Interviewer: The target is a sugar ABC transporter permease from Bacillota, possibly one domain of it: MEACTKGTVISTNRLWWLKINKKPIRTHLLDGADFPTVITVQYSVSGVNYKKRKFIGVGTSCPKEGEELSVFYLMDNPKKARIKL

The starting binder is this nanobody: EVQLLESGGGEVQPGGSLRLSCAASGFTFDNDLMSWYRQAPGKQREWVSYIYDEENTNYAESVKGRFTISRDNAKNTLYLQMSSLRAEDTAVYYCAKYDIKRNAWRMDEGVDVWGQGTLVTVKP

Designer: Every structure and binding outcome here is predicted, not measured.

Interviewer: The first trial puts methionine in place of the binder's Trp105, in CDR3. What happens?

Designer: Computed binding is about the same. Trp105 only grazes the target's Trp16 and Trp17, and methionine still brushes Trp17, so the large ring seems to contribute little. The starting design remains the parent, the design on which new mutations are made.

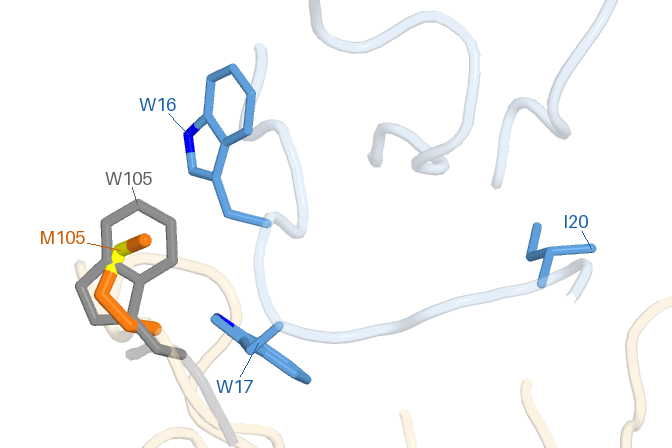
Methionine (orange) in place of Trp105 (gray), with the target's Trp16, Trp17 and Ile20 in blue. In every panel, a dashed line is a polar contact in that particular model; some don't hold up in repeat predictions, and the text doesn't count them.

Interviewer: What about aspartate in place of Asn31, glycine in place of Asn58 and threonine in place of Arg106, one in each CDR?

Designer: Together they leave the modelled interaction about level, and none is kept. Asn31 makes a backbone hydrogen bond to the target's Arg53; aspartate lies against Arg53 and Lys52, forming a salt bridge with the lysine. The binder's Asp30 also pairs with the target's Lys80. Position 58 still lacks a steady contact, and 106 still skims the target's Trp17.

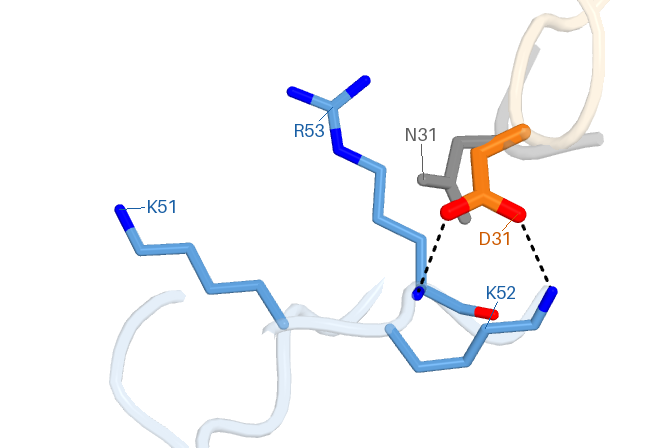
Aspartate in place of Asn31, with the target's Lys51, Lys52 and Arg53.

Interviewer: And lysine in place of Asn103, in CDR3?

Designer: It roughly ties with the parent by the score. Neither side chain holds a contact with the target, so the added charge has no evident partner.

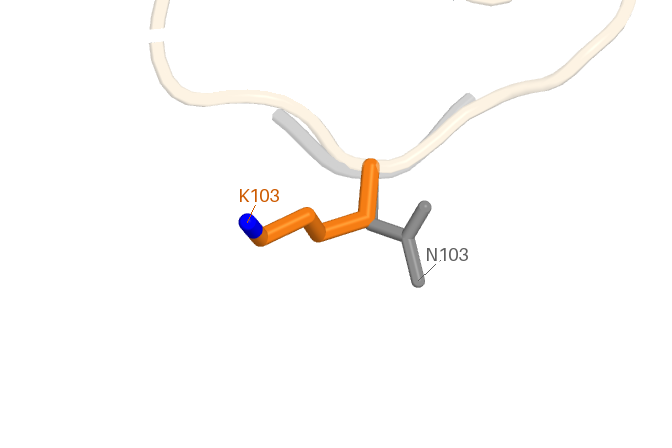
Lysine in place of Asn103, with no target residue near enough to show.

Interviewer: How does arginine in place of Tyr52, in CDR2, fare?

Designer: That variant is less likely to bind, by the model. Tyr52 rests against the target's Phe55, whereas with arginine the complex cannot be placed reliably. A flexible, charged side chain is probably a poor substitute for a ring there.

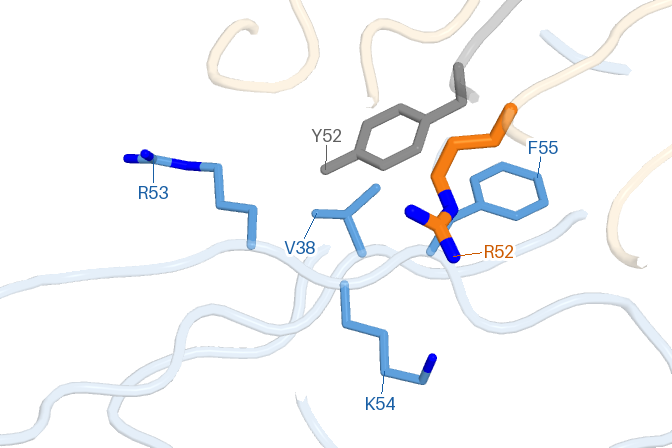
Arginine in place of Tyr52, with the target's Val38, Arg53, Lys54 and Phe55.

Interviewer: What does tyrosine in place of Glu55 do in the same loop?

Designer: Computed binding hardly moves. Neither residue engages the target steadily, so the new ring apparently finds nothing to cover.

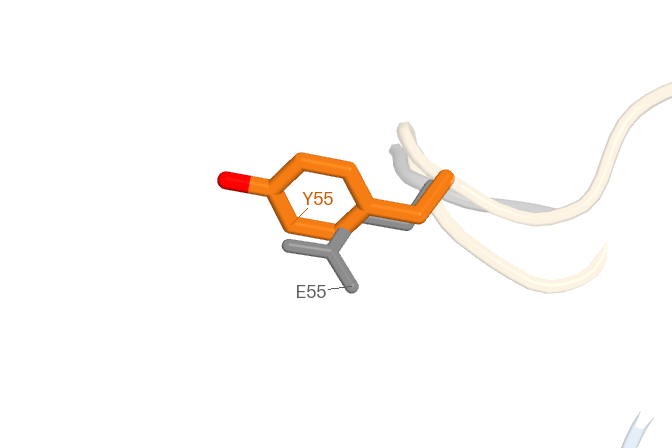
Tyrosine in place of Glu55, with no target residue close enough to draw.

Interviewer: And aspartate in place of Gly110, in CDR3?

Designer: The modelled interaction gets weaker. Glycine just reaches the target's Trp17, and the aspartate variant has no dependable bound arrangement. Putting a carboxylate beside that greasy ring may be costly.

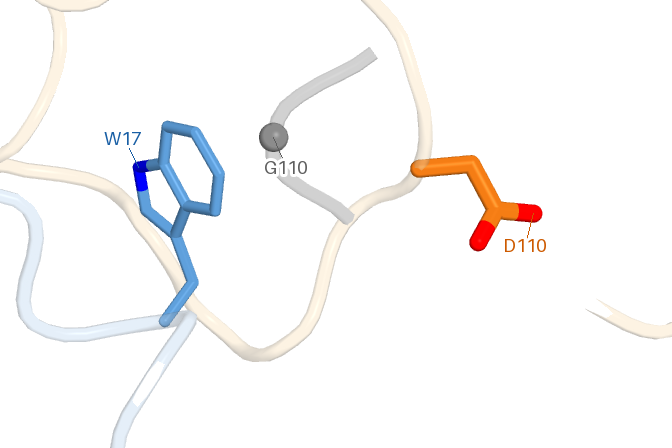
Aspartate in place of Gly110, laid onto the parent's pose, with the target's Trp17.

Interviewer: What comes of aspartate in place of Asn58, in CDR2?

Designer: It is about as likely to bind, by the model. Asparagine has no lasting contact, and aspartate only brushes the target's Asn21. The starting design is still the parent.

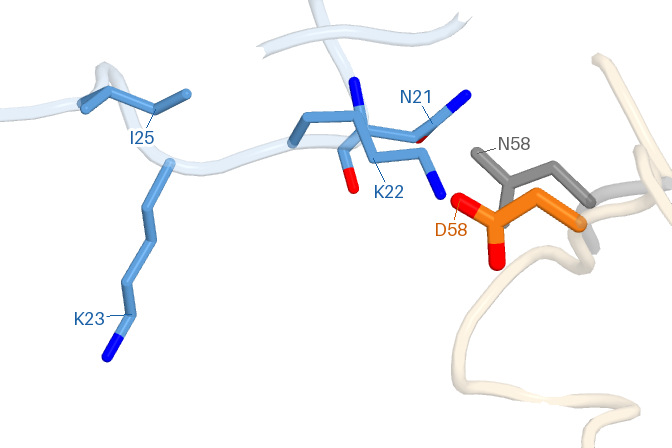
Aspartate in place of Asn58, with the target's Asn21, Lys22, Lys23 and Ile25.

Interviewer: How about phenylalanine in place of Tyr52?

Designer: Computed binding goes up sharply, and this becomes the parent. Tyrosine leans on the target's Phe55, while phenylalanine also settles against Val38, Arg53 and Lys54, all on strands. The binder's Asn31 gains a hydrogen bond to the target's Lys51 backbone and contact with Lys52. Only a hydroxyl is removed, which suggests that its bulk or its need for a polar partner keeps the ring from seating fully.

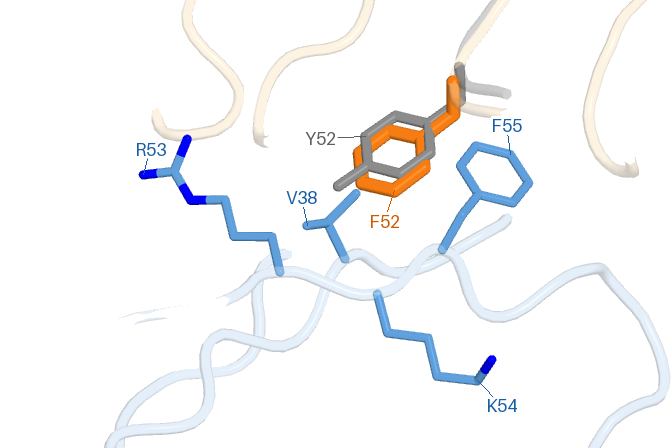
Phenylalanine in place of Tyr52, with the target's Val38, Arg53, Lys54 and Phe55.

Interviewer: And phenylalanine in place of Leu33, in CDR1?

Designer: It is inferior by the score. Leucine sits against the target's Trp17, and phenylalanine reaches Leu15, Leu18 and Phe55 as well. However, the binder's Asn31 loses the target's Lys52, and a backbone hydrogen bond to Trp17 now comes from the binder's Ala104 instead of Arg102. The larger ring may displace its neighbours, so touching more need not help.

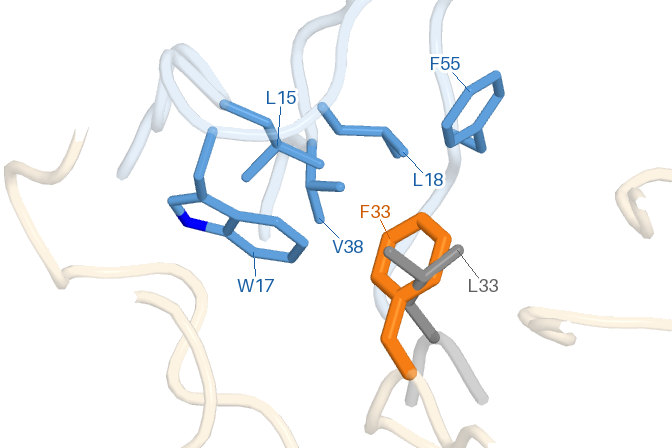
Phenylalanine in place of Leu33, with the target's Leu15, Trp17, Leu18, Val38 and Phe55.

Interviewer: What about lysine in place of Leu33?

Designer: This is expected to be a far weaker binder. Leucine's contact with the target's Trp17 gives way to a complex with no trustworthy placement. Burying a charge against this hydrophobic patch is the likely problem, and leucine stays.

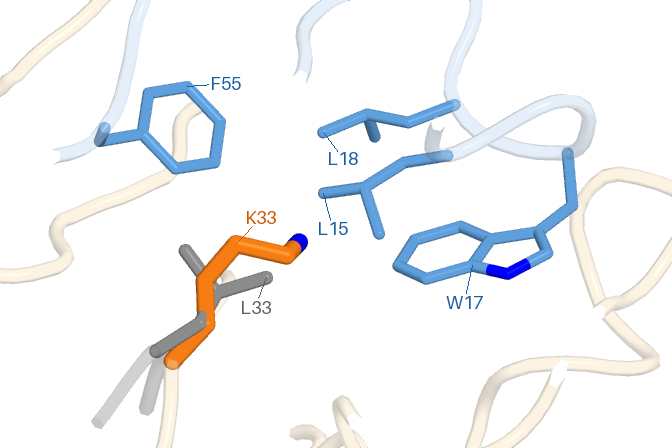
Lysine in place of Leu33, with the target's Leu15, Trp17, Leu18 and Phe55.

Interviewer: In CDR3, what does valine in place of Ile100 do?

Designer: Computed binding is essentially unchanged. Valine, one carbon smaller, keeps isoleucine's contacts with the target's Leu15, Val38 and Arg53 but misses Asn13. That extra reach seems dispensable, though the parent retains isoleucine.

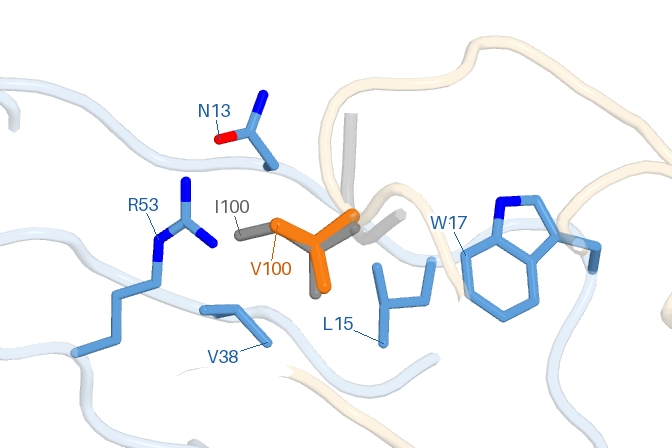
Valine in place of Ile100, with the target's Asn13, Leu15, Trp17, Val38 and Arg53.

Interviewer: The next trial combines arginine in place of Tyr50, histidine in place of Tyr59 and histidine in place of Arg106. How does it do?

Designer: Computed binding goes down. In CDR2, position 50 still meets the target's Leu18 and 59 has no steady contact either way; in CDR3, 106 still grazes the target's Trp17. The binder's Asn31 loses its hold on the target's Lys51 and Lys52, although binder residues Leu33 and Ala104 gain contacts with the target's Phe55 and Trp17, respectively. Arginine beside Leu18 is a plausible cause, but the trial does not isolate it.

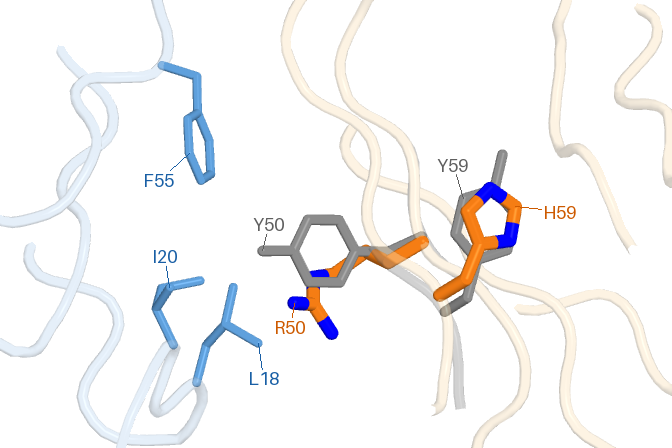
Arginine in place of Tyr50 and histidine in place of Tyr59, with the target's Leu18, Ile20 and Phe55.

Interviewer: And glutamate in place of Asp32, in CDR1?

Designer: The modelled interaction gets stronger, and glutamate joins Phe52 in the parent. Both acids form a salt bridge with the target's Arg53, so the contacts alone don't explain the gain. The extra methylene may let the charges meet with less strain.

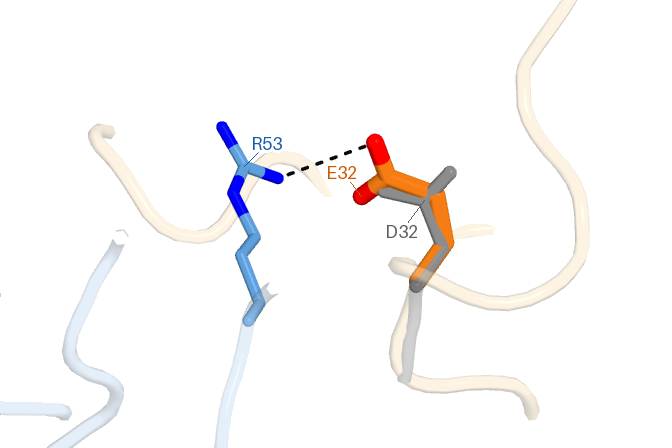
Glutamate in place of Asp32, with the target's Arg53.

Interviewer: What follows from threonine in place of Asp99, in CDR3?

Designer: By the model, it is less likely to bind. Either residue only skims the target's Trp17. Elsewhere, the binder's Ala104 gains a backbone hydrogen bond with Trp17, while its Phe52 slips off the target's Val38. Aspartate may help shape the loop, which would make the effect indirect.

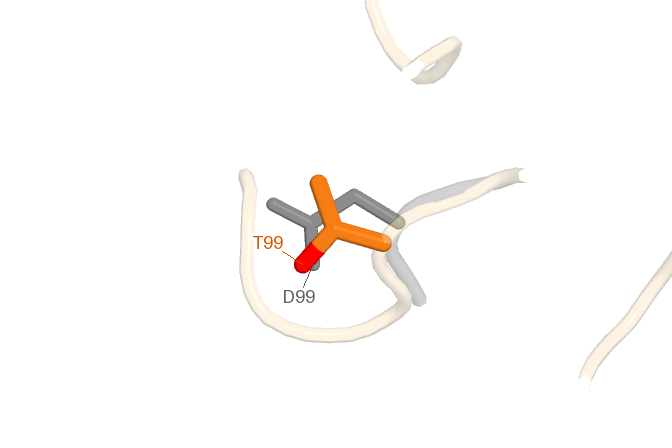
Threonine in place of Asp99, with no target residue near enough to show.

Interviewer: How about aspartate in place of Asn31, this time alone?

Designer: It is about even by the score, so asparagine stays. Aspartate keeps contact with the target's Lys52 and Arg53 and adds a salt bridge to Lys52, but gives up the hydrogen bond to the Lys51 backbone. Asparagine's amide can donate such a bond and a carboxylate cannot, so gain and loss may cancel.

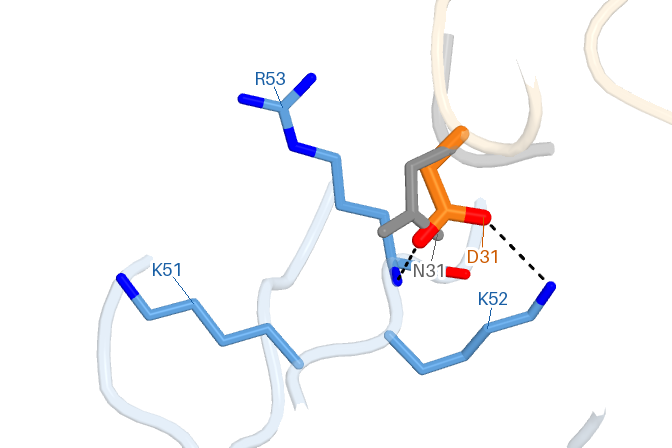
Aspartate in place of Asn31, with the target's Lys51, Lys52 and Arg53.

Interviewer: What about glutamate in place of Asp30 in CDR1, with valine in place of Trp105 and phenylalanine in place of Gly110 in CDR3?

Designer: The combination is superior by the score and becomes the parent. Phe110 lies against the target's Trp17, which glycine hardly reached. Glu30 trades a salt bridge with the target's Lys80 for glancing contact with Lys52 and Lys79. Val105 only brushes the target's Trp16 and Trp17, where the previous parent's tryptophan rested on Trp16.

Elsewhere, the binder's framework Trp47 meets the target's Lys19, and its Tyr50 and Asn58 hydrogen-bond to that lysine's backbone, while binder residues Arg102 and Ala104 lose contacts with Trp17. Covering Trp17 with a ring is an appealing explanation, but no single mutation can take the credit.

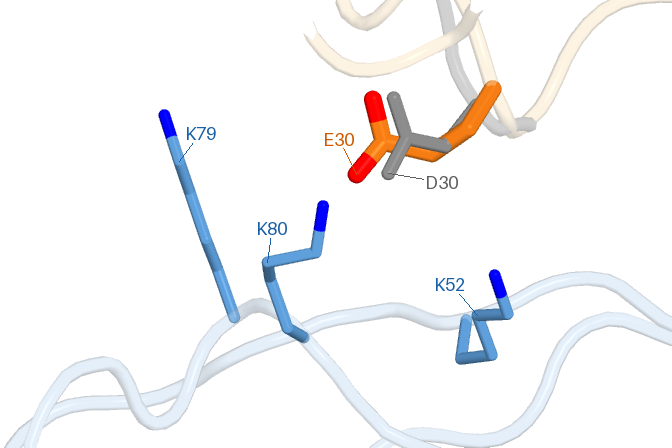
Glutamate in place of Asp30, with the target's Lys52, Lys79 and Lys80.

Interviewer: On this parent, what does tyrosine in place of Phe52 do?

Designer: Computed binding goes down steeply. Tyrosine keeps the target's Phe55 and hydrogen-bonds to the Arg53 backbone, but loses the close fit against Val38, Arg53 and Lys54. The binder's Tyr50 gains packing against the target's Lys19. This mirrors the earlier swap and suggests that a hydrogen bond cannot repay the loss of a well-seated ring here.

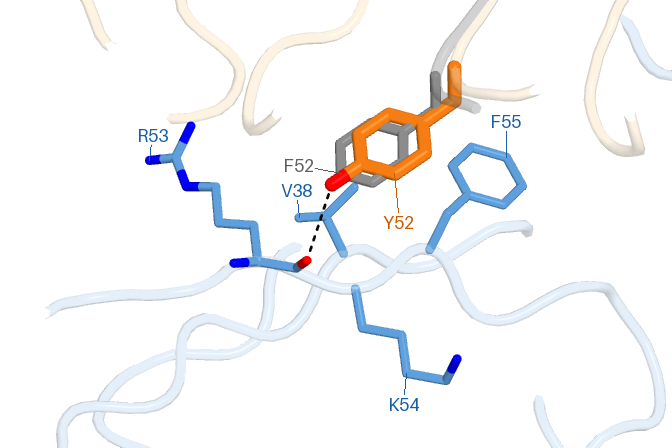
Tyrosine in place of Phe52, with the target's Val38, Arg53, Lys54 and Phe55.

Interviewer: And glutamine in place of Glu30, isoleucine in place of Tyr50 and valine in place of Ala104?

Designer: The modelled interaction gets much weaker. Gln30 gains a hydrogen bond to the target's Lys79 backbone, and position 104 still grazes the target's Trp16. Ile50 keeps contact with the target's Leu18 but loses tyrosine's bond to the Lys19 backbone. The binder's Trp47, Phe52 and Ile100 also come away from the target's Lys19, Val38 and Trp17, respectively. Losing Tyr50 may loosen the whole face, though the other mutations could contribute.

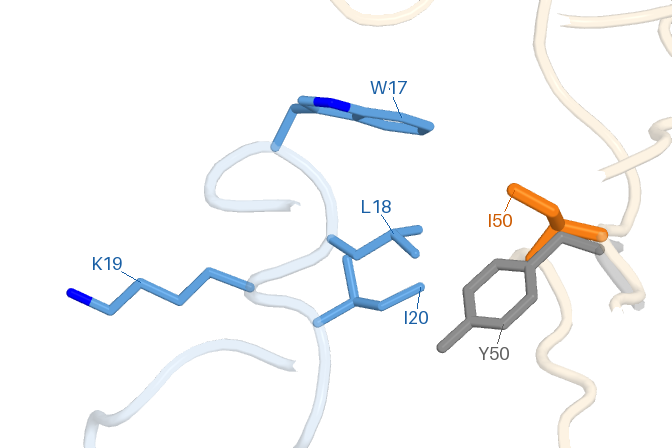
Isoleucine in place of Tyr50, with the target's Trp17, Leu18, Lys19 and Ile20.

Interviewer: Which design is best overall?

Designer: The one carrying Glu30, Glu32, Phe52, Val105 and Phe110. Its interface is confidently predicted, and it is expected to be a far stronger binder than the start: EVQLLESGGGEVQPGGSLRLSCAASGFTFENELMSWYRQAPGKQREWVSYIFDEENTNYAESVKGRFTISRDNAKNTLYLQMSSLRAEDTAVYYCAKYDIKRNAVRMDEFVDVWGQGTLVTVKP

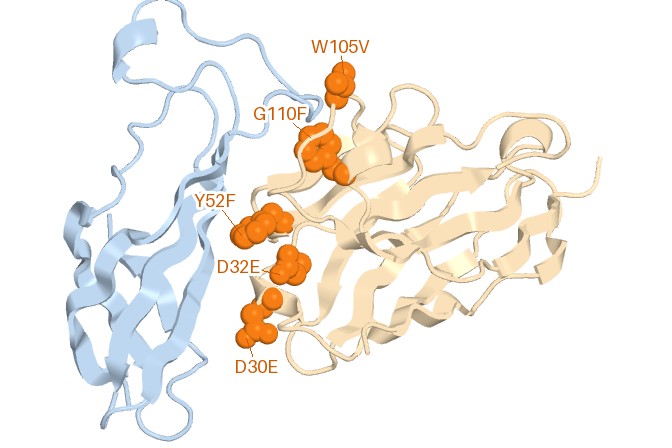
The whole final complex, with the target pale blue, the binder pale orange and side chains that differ from the start as orange spheres.

Interviewer: So what does this target want from a binder?

Designer: The predictions most clearly favor a ring without a hydroxyl at binder position 52, seated against the target's Val38, Arg53, Lys54 and Phe55. They also favor hydrophobic cover for the target's loop around Trp17 and Leu18, supplied by the binder's Leu33, Tyr50, Tyr98, Met107 and Phe110, with isoleucine or valine at 100 reaching the target's Leu15 and Val38.

Around that core, they favor glutamate at 32 for the target's Arg53, with asparagine or aspartate at 31. The best model also has the binder's Tyr50 and Asn58 bonding to the backbone of the target's Lys19, with the binder's Trp47 alongside.

They disfavor tyrosine or arginine at 52, lysine or phenylalanine at 33, aspartate at 110 and threonine at 99. Replacing Tyr50 looks risky, though that evidence comes only from combined mutations. The single mutations at 55, 58, 103 and 105, which touch the target lightly at most in the starting design, make little predicted difference.